Minibinder mutations against Sordariales thioredoxin I

The surface at issue on thioredoxin I from Sordariales lay around its redox-active cysteine motif and extended over neighbouring loops and a stretch of helix. The binder was a helical miniprotein of 63 residues. Binding was never measured: all structures and outcomes here were computed predictions.

Target sequence: MGGPVKHINSPHELKALLESTQYVIADFYADWCPPCKAIAPKYEELATQHAIPEYLAFAKINVDRVPALAQEHGINSMPSFTFFKDAKRVKVNGALKIEGADYMRLRDAAAKVGKLAQEKADAAEDLKR

Starting binder sequence: SKEEAIRRAREILREYQERLPSEDRRFILGLKAKYLIKQLRAGEITPEEMFEALKARFEELAQ

The predicted pose of the binder on its target:
Amino acid sequence: MGGPVKHINSPHELKALLESTQYVIADFYADWCPPCKAIAPKYEELATQHAIPEYLAFAKINVDRVPALAQEHGINSMPSFTFFKDAKRVKVNGALKIEGADYMRLRDAAAKVGKLAQEKADAAEDLKR
Amino acid sequence: SKEEAIRRAREILREYQERLPSEDRRFILGLKAKYLIKQLRAGEITPEEMFEALKARFEELAQ
Repeated sequence: MGGPVKHINSPHELKALLESTQYVIADFYADWCPPCKAIAPKYEELATQHAIPEYLAFAKINVDRVPALAQEHGINSMPSFTFFKDAKRVKVNGALKIEGADYMRLRDAAAKVGKLAQEKADAAEDLKR
Repeated sequence: SKEEAIRRAREILREYQERLPSEDRRFILGLKAKYLIKQLRAGEITPEEMFEALKARFEELAQ
């Protein structure tokens, strides 16, 4: 179970996550990728800070274990971070994906998506009243 | 030179990819090669280490 990051081990697991969570950020990585290892603790911190059940999840996808997903999403370097809204790839801050261990761009993207997700969560709570 | 080693690595990559049984495996090897080239340019590995790692990964994928 572990921390807030969801470890995706099949295309079906990603599909299920996308169907249950409005916004998803995905980290495509490999065990043989030192920059992937270097940014992993910061990705965990961002997930702890911004994840909201049903509204924003942070996924990790090992390209060796799930190459079909890496191919489908056009992964050409690692780490790569992609963004989803309503189960569809979207741009955040002008980028469809972030390539490389660029913490500042990742942090800014996570904050942007986190704000949007929080607004959706807040709106849903208002409707319940 | 690093440039000659990179050119040779790309040639070897293409030869290995032609021998792999699936598109998925060719893709995975390509990602590894790109990463090894990055390590070579950064001075983290030698050309010999790059070629050995590429061959080892190919052999794993060719099973």

Each candidate was made from the best design so far, the incumbent, and compared with it. All mutations were in the binder.

The first candidate combined F27L and I28V in the second helix. Neither original residue had assignable contacts, because the starting design could not be placed reliably on the target. The variant was predicted to be neither a stronger nor a weaker binder. Exchanging these hydrophobic side chains for smaller ones left the placement unresolved, and the starting design stayed.

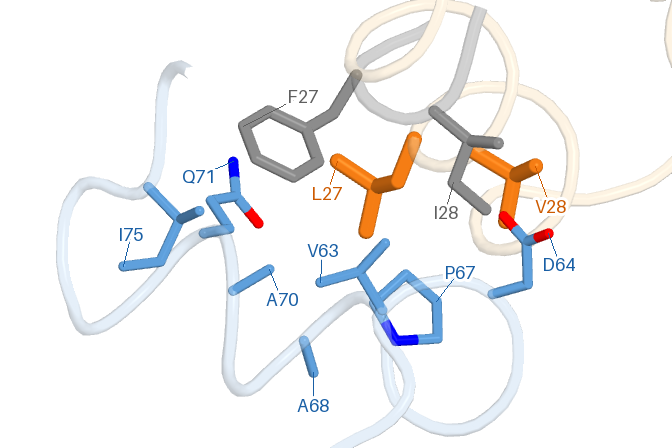
F27L and I28V near target Pro67, Ala70 and Gln71, with old side chains in gray, new ones in orange and target residues in blue. Here and below, any dashes link polar atoms that lie close in one sampled model; the text goes by what most predictions agree on, which may be fewer bonds.

I28Q put a polar amide in place of the same isoleucine. This variant was a far stronger predicted binder and became the incumbent. It adopted a defined pose, with Gln28 hydrogen-bonded to target Asp64 and resting against target Pro67. Glutamine probably gave the aspartate a partner that isoleucine could not, while keeping enough carbon to cover the proline.

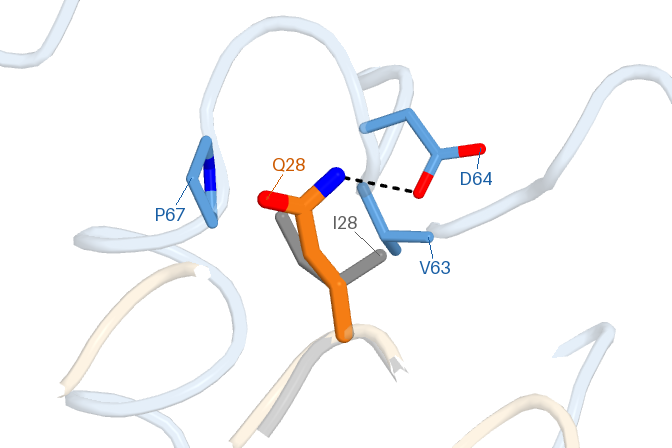
I28Q with target Val63, Asp64 and Pro67.

F27S removed the ring that lay against Ala70 and Gln71 on the target's helix. With it, the prediction suggested, the binder might well bind far less avidly. No dependable pose remained, likely because serine was too small and polar to cover that surface.

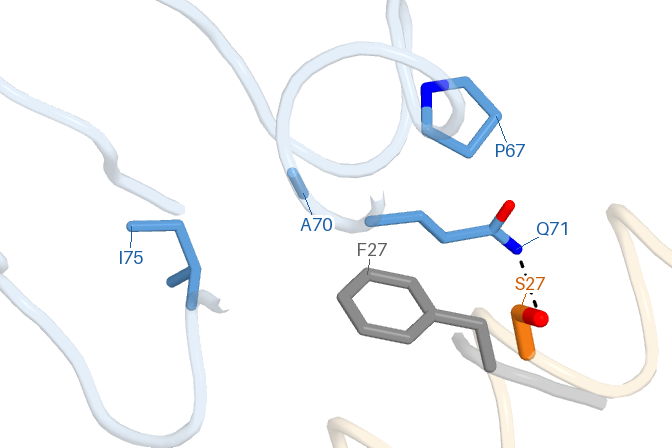
F27S beside target Pro67, Ala70 and Gln71.

L31I and K32A altered adjacent positions in the second helix, where Leu31 had nestled among target Val63, Asn76 and Met78 and Lys32 had leaned on target Trp32. With both present, the binder's hold was expected to loosen greatly. The complex became uncertain. Isoleucine's branching near the backbone may have fitted poorly, or alanine may have left the tryptophan uncovered; the effects were not separated.

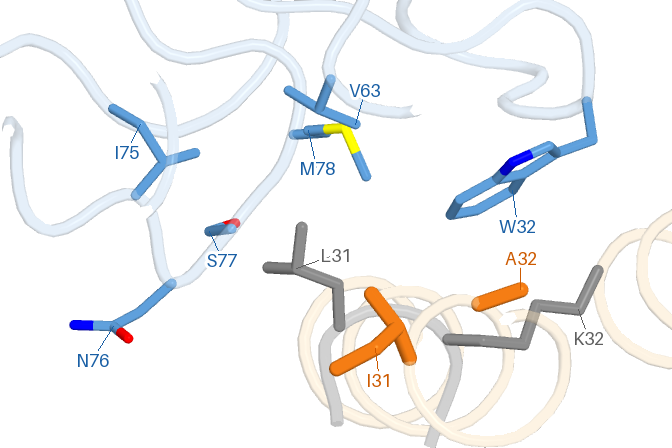
L31I and K32A with target Trp32, Val63, Asn76 and Met78.

K34R replaced a second-helix lysine that hydrogen-bonded to target Asn76. In predicted binding, it left the binder on par with the incumbent, and it was not kept. Arginine bonded to the backbone of that asparagine, suggesting that either long hydrogen-bond donor could serve. A bond between binder Glu23 and target Gln71 disappeared without evident net cost.

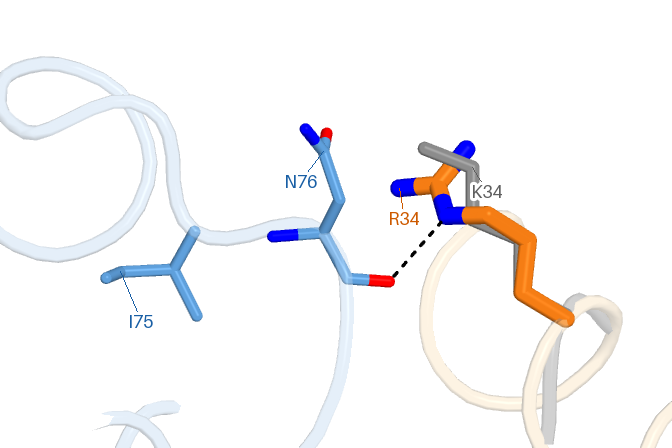
K34R next to target Ile75 and Asn76.

Y35D exchanged a second-helix tyrosine lying against target Trp32 for a short acid. The change badly hurt predicted binding, and the binder no longer settled into a clear position. A carboxylate was presumably a poor substitute for an aromatic face beside the tryptophan.

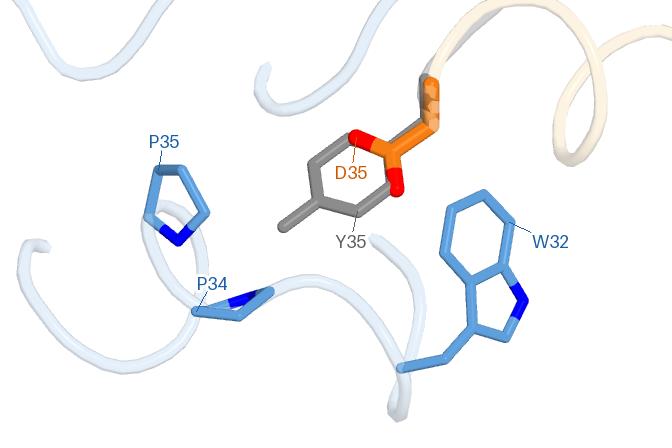
Y35D with target Trp32, Pro34 and Pro35.

The L31D variant was built by replacing the leucine that met target Val63, Asn76 and Met78. It was modelled as much the weaker binder, with no reliable pose. Aspartate resembles a shortened leucine, but stripping water from its charge beside valine and methionine was probably costly.

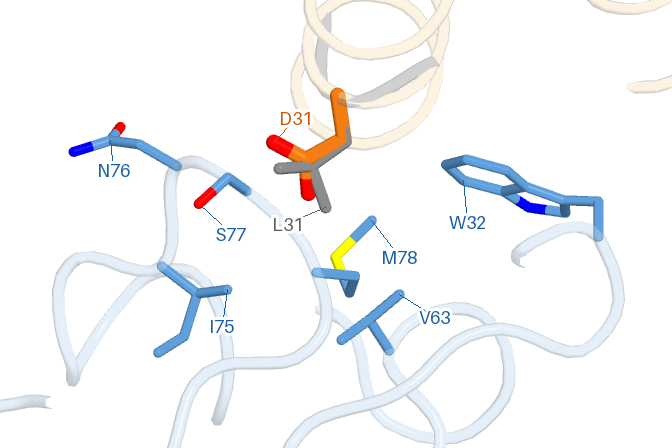
L31D laid onto the earlier design's pose, with target Val63, Asn76 and Met78.

D24S and K34Q removed two charges from the second helix, where Asp24 had touched target Pro67 and Lys34 had bonded to target Asn76. This variant was a weaker predicted binder than the incumbent. Ser24 still met the proline, but Gln34 only grazed target Asn76 and Ser77. Binder Tyr35 gained contact with target Pro35, while binder Glu23 lost its bond to target Gln71. Glutamine's shorter reach was a plausible cause, though neither mutation was tried alone.

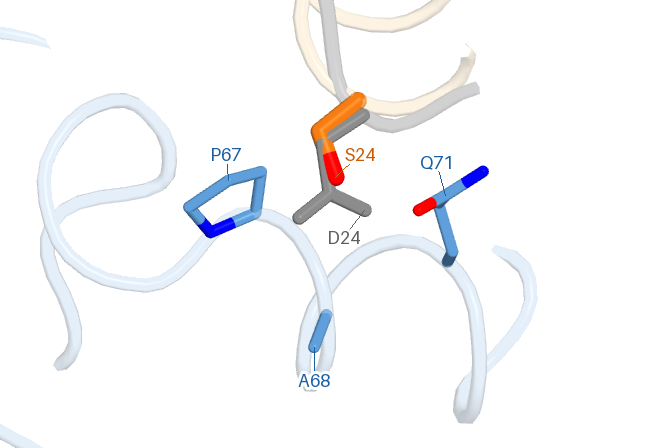
D24S near target Pro67, Ala68 and Gln71.

E23L, Q28K and K32R came together in the second helix. Glu23 had bonded to target Gln71, Gln28 had engaged target Asp64 and Pro67, and Lys32 had covered target Trp32. With all three, the binder seemed likely to bind far less avidly in the prediction. It lost its defined placement, leaving no contacts to show which mutation was responsible.

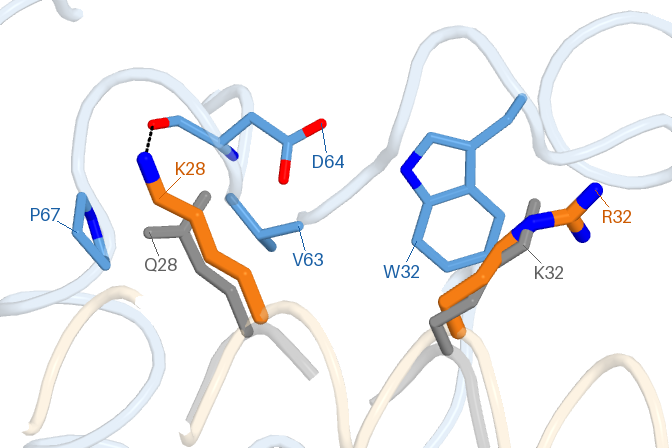
Q28K and K32R with target Trp32, Asp64 and Pro67.

E23I and R57M made two charged positions hydrophobic. Glu23 had bonded to target Gln71, and Arg57, in the binder's third helix, had formed a salt bridge with target Asp64. Given this pair, the modelled hold loosened sharply, and no trustworthy pose emerged. Since the Glu23 bond had seemed dispensable in K34R, the missing salt bridge was the likelier, though unproven, cause.

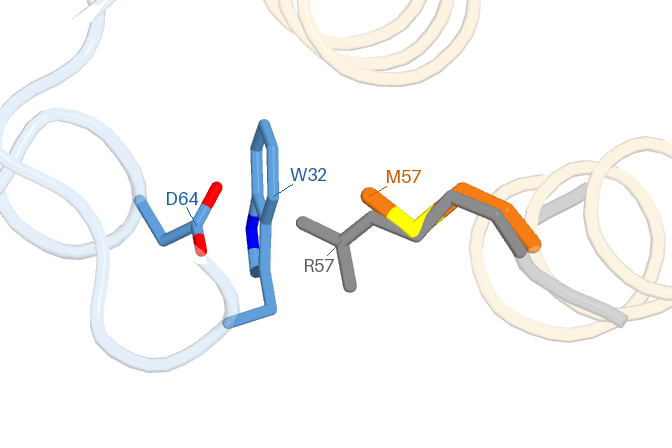
R57M with target Trp32 and Asp64.

F27T put a small, branched alcohol where phenylalanine had covered target Ala70 and Gln71. In computed binding, it made the binder inferior to the incumbent. A pose survived, with Thr27 touching target Pro67 and hydrogen-bonding to target Gln71. Binder Gln28 and Leu31 also gained packing against target Asp64 and Ile75, respectively. Threonine's extra methyl group may explain why it fared better than serine, although it apparently could not replace the ring.

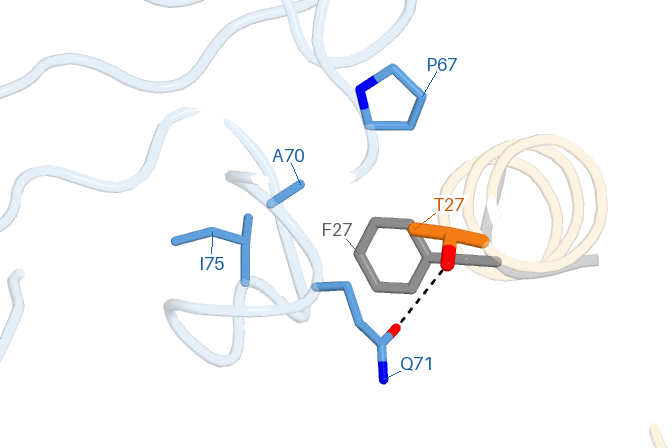
F27T beside target Pro67, Ala70, Gln71 and Ile75.

F27R, L31F and R57L changed the ring on target Ala70 and Gln71, the leucine among target Val63, Asn76 and Met78, and the arginine paired with target Asp64. The combination severely hurt predicted binding and left the placement unresolved. Lost aromatic packing, crowding at position 31 and the broken salt bridge could each have contributed.

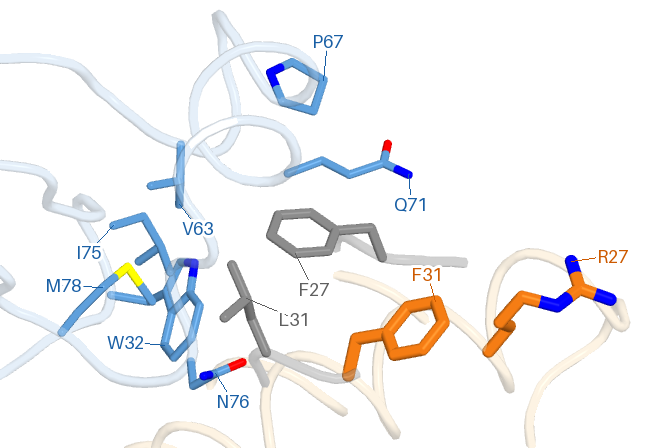
L31F and F27R with target Val63, Gln71, Asn76 and Met78.

The next candidate carried I6A and Y35F. Ile6, in the first helix, had no persistent target contact, while Tyr35 lay against target Trp32. This was the stronger predicted binder, and both mutations were carried forward. Phe35 touched target Trp32, Cys33, Pro34 and Pro35, Ala6 stayed out of the interface, and binder Glu23 lost its bond to target Gln71. Dropping the hydroxyl probably let the ring settle against this largely nonpolar motif, though a contribution from I6A could not be excluded.

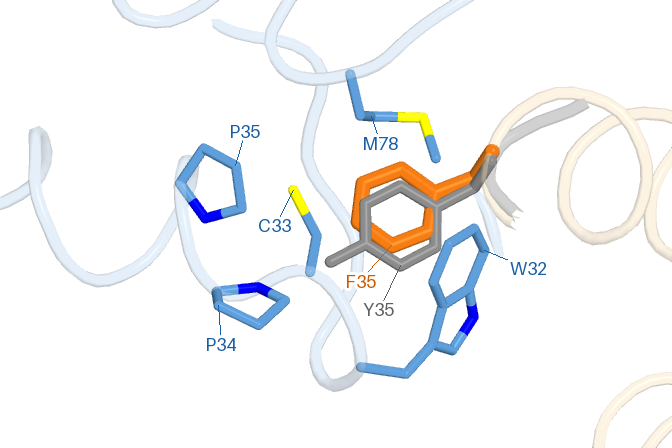
Y35F with target Trp32, Cys33, Pro34 and Pro35.

L31E placed glutamate where leucine contacted target Val63, Asn76 and Met78. The variant was a far weaker predicted binder than the incumbent and could not be positioned with confidence. Being longer than aspartate did not rescue the acid, which suggested that this site needed a nonpolar occupant.

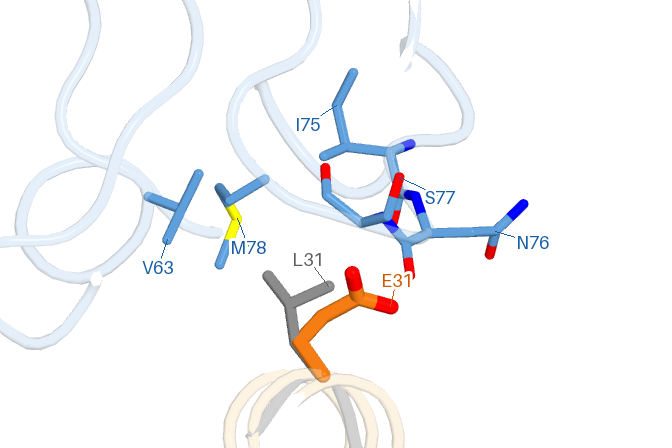
L31E laid onto the earlier design's pose, with target Val63, Asn76 and Met78.

F35L substituted an aliphatic side chain for the ring spanning target Trp32 through Pro35. With it, the binder was expected to bind much less avidly. Leu35 reached only target Trp32 and Pro35, and a new hydrogen bond from binder Asp24 to target Gln71 did not compensate. The site appeared to need the breadth of a ring as well as hydrophobicity.

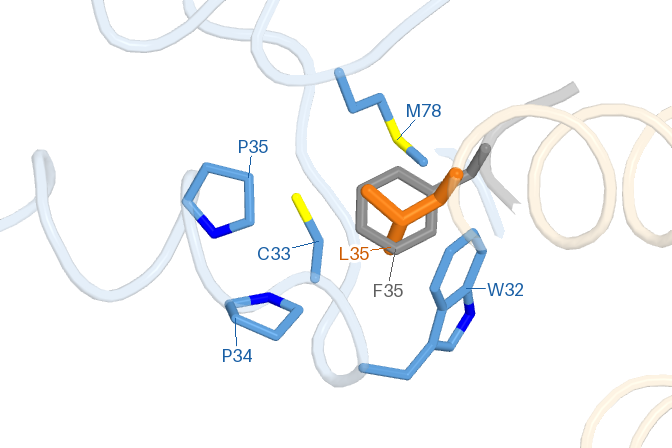
F35L with target Trp32, Cys33, Pro34 and Pro35.

Q28R replaced the glutamine that bonded to target Asp64 and rested on target Pro67. With arginine present, the predicted hold tightened, and this candidate became the incumbent. Arg28 lay against both residues and formed a salt bridge with the aspartate, while binder Leu31 gained contact with target Trp32. Charge pairing probably improved on the neutral hydrogen bond. The earlier setback involving Q28K was therefore poor evidence against a positive charge here.

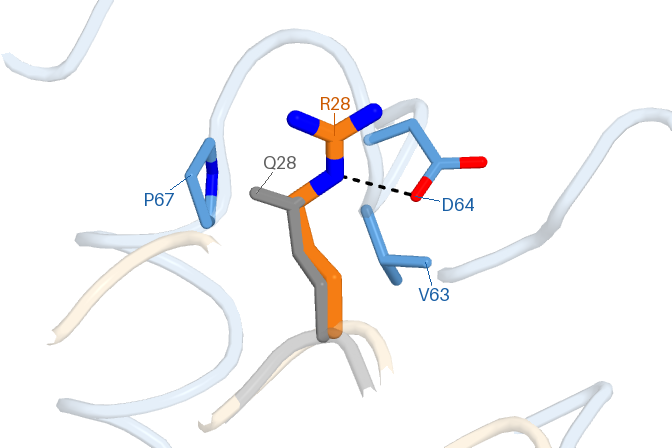
Q28R with target Val63, Asp64 and Pro67.

I12V, L13A and E23K shortened two first-helix residues with no lasting target contact and reversed the charge of one that only brushed target Gln71. In predicted binding, they made the binder superior to the incumbent, and all three were kept. Val12 and Ala13 remained out of the interface, Lys23 still only brushed the glutamine, and binder Leu31 lost its contact with target Trp32. The contacts did not explain the gain.

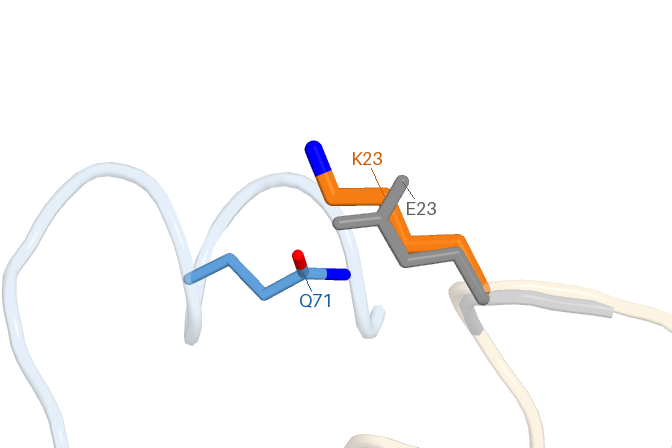
E23K beside target Gln71.

That candidate was the best overall, carrying I6A, I12V, L13A, E23K, I28R and Y35F. It had a confidently modelled interface and was predicted to bind far better than the starting design.

Final binder sequence: SKEEAARRAREVAREYQERLPSKDRRFRLGLKAKFLIKQLRAGEITPEEMFEALKARFEELAQ

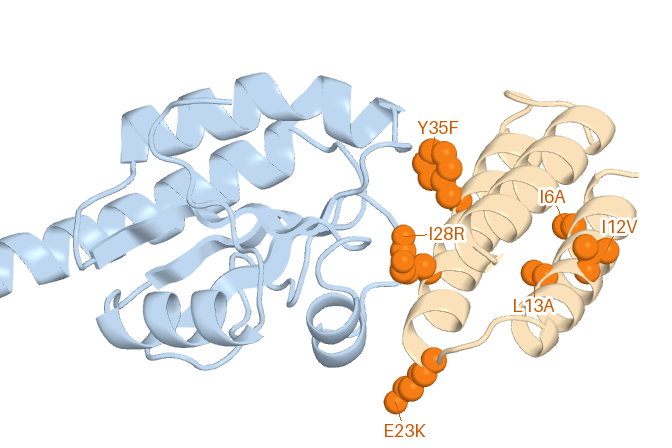
The final complex, with the target in pale blue, the binder in pale orange and side chains that differ from the start as orange spheres.

The predictions favored a binder whose second helix presented three hydrophobic side chains: Phe27 over target Ala70 and Gln71, Leu31 among target Val63, Asn76 and Met78, and Phe35 across target Trp32 through Pro35. They also favored polar partners for target Asp64, with arginine ahead of glutamine at binder position 28 and a second salt bridge from binder Arg57. Around this core, binder Asp24 met target Pro67 and Gln71, binder Lys32 lay on target Trp32, and a long donor at position 34, lysine or arginine, reached target Asn76.

The clearest things to avoid were acids at 31 or 35, small polar residues at 27, and leucine in place of the ring at 35. Isoleucine or phenylalanine at 31, glutamine at 34 and replacements at 24, 32 or 57 also appeared in weaker predicted binders, but only alongside other mutations, so their individual costs remained unknown.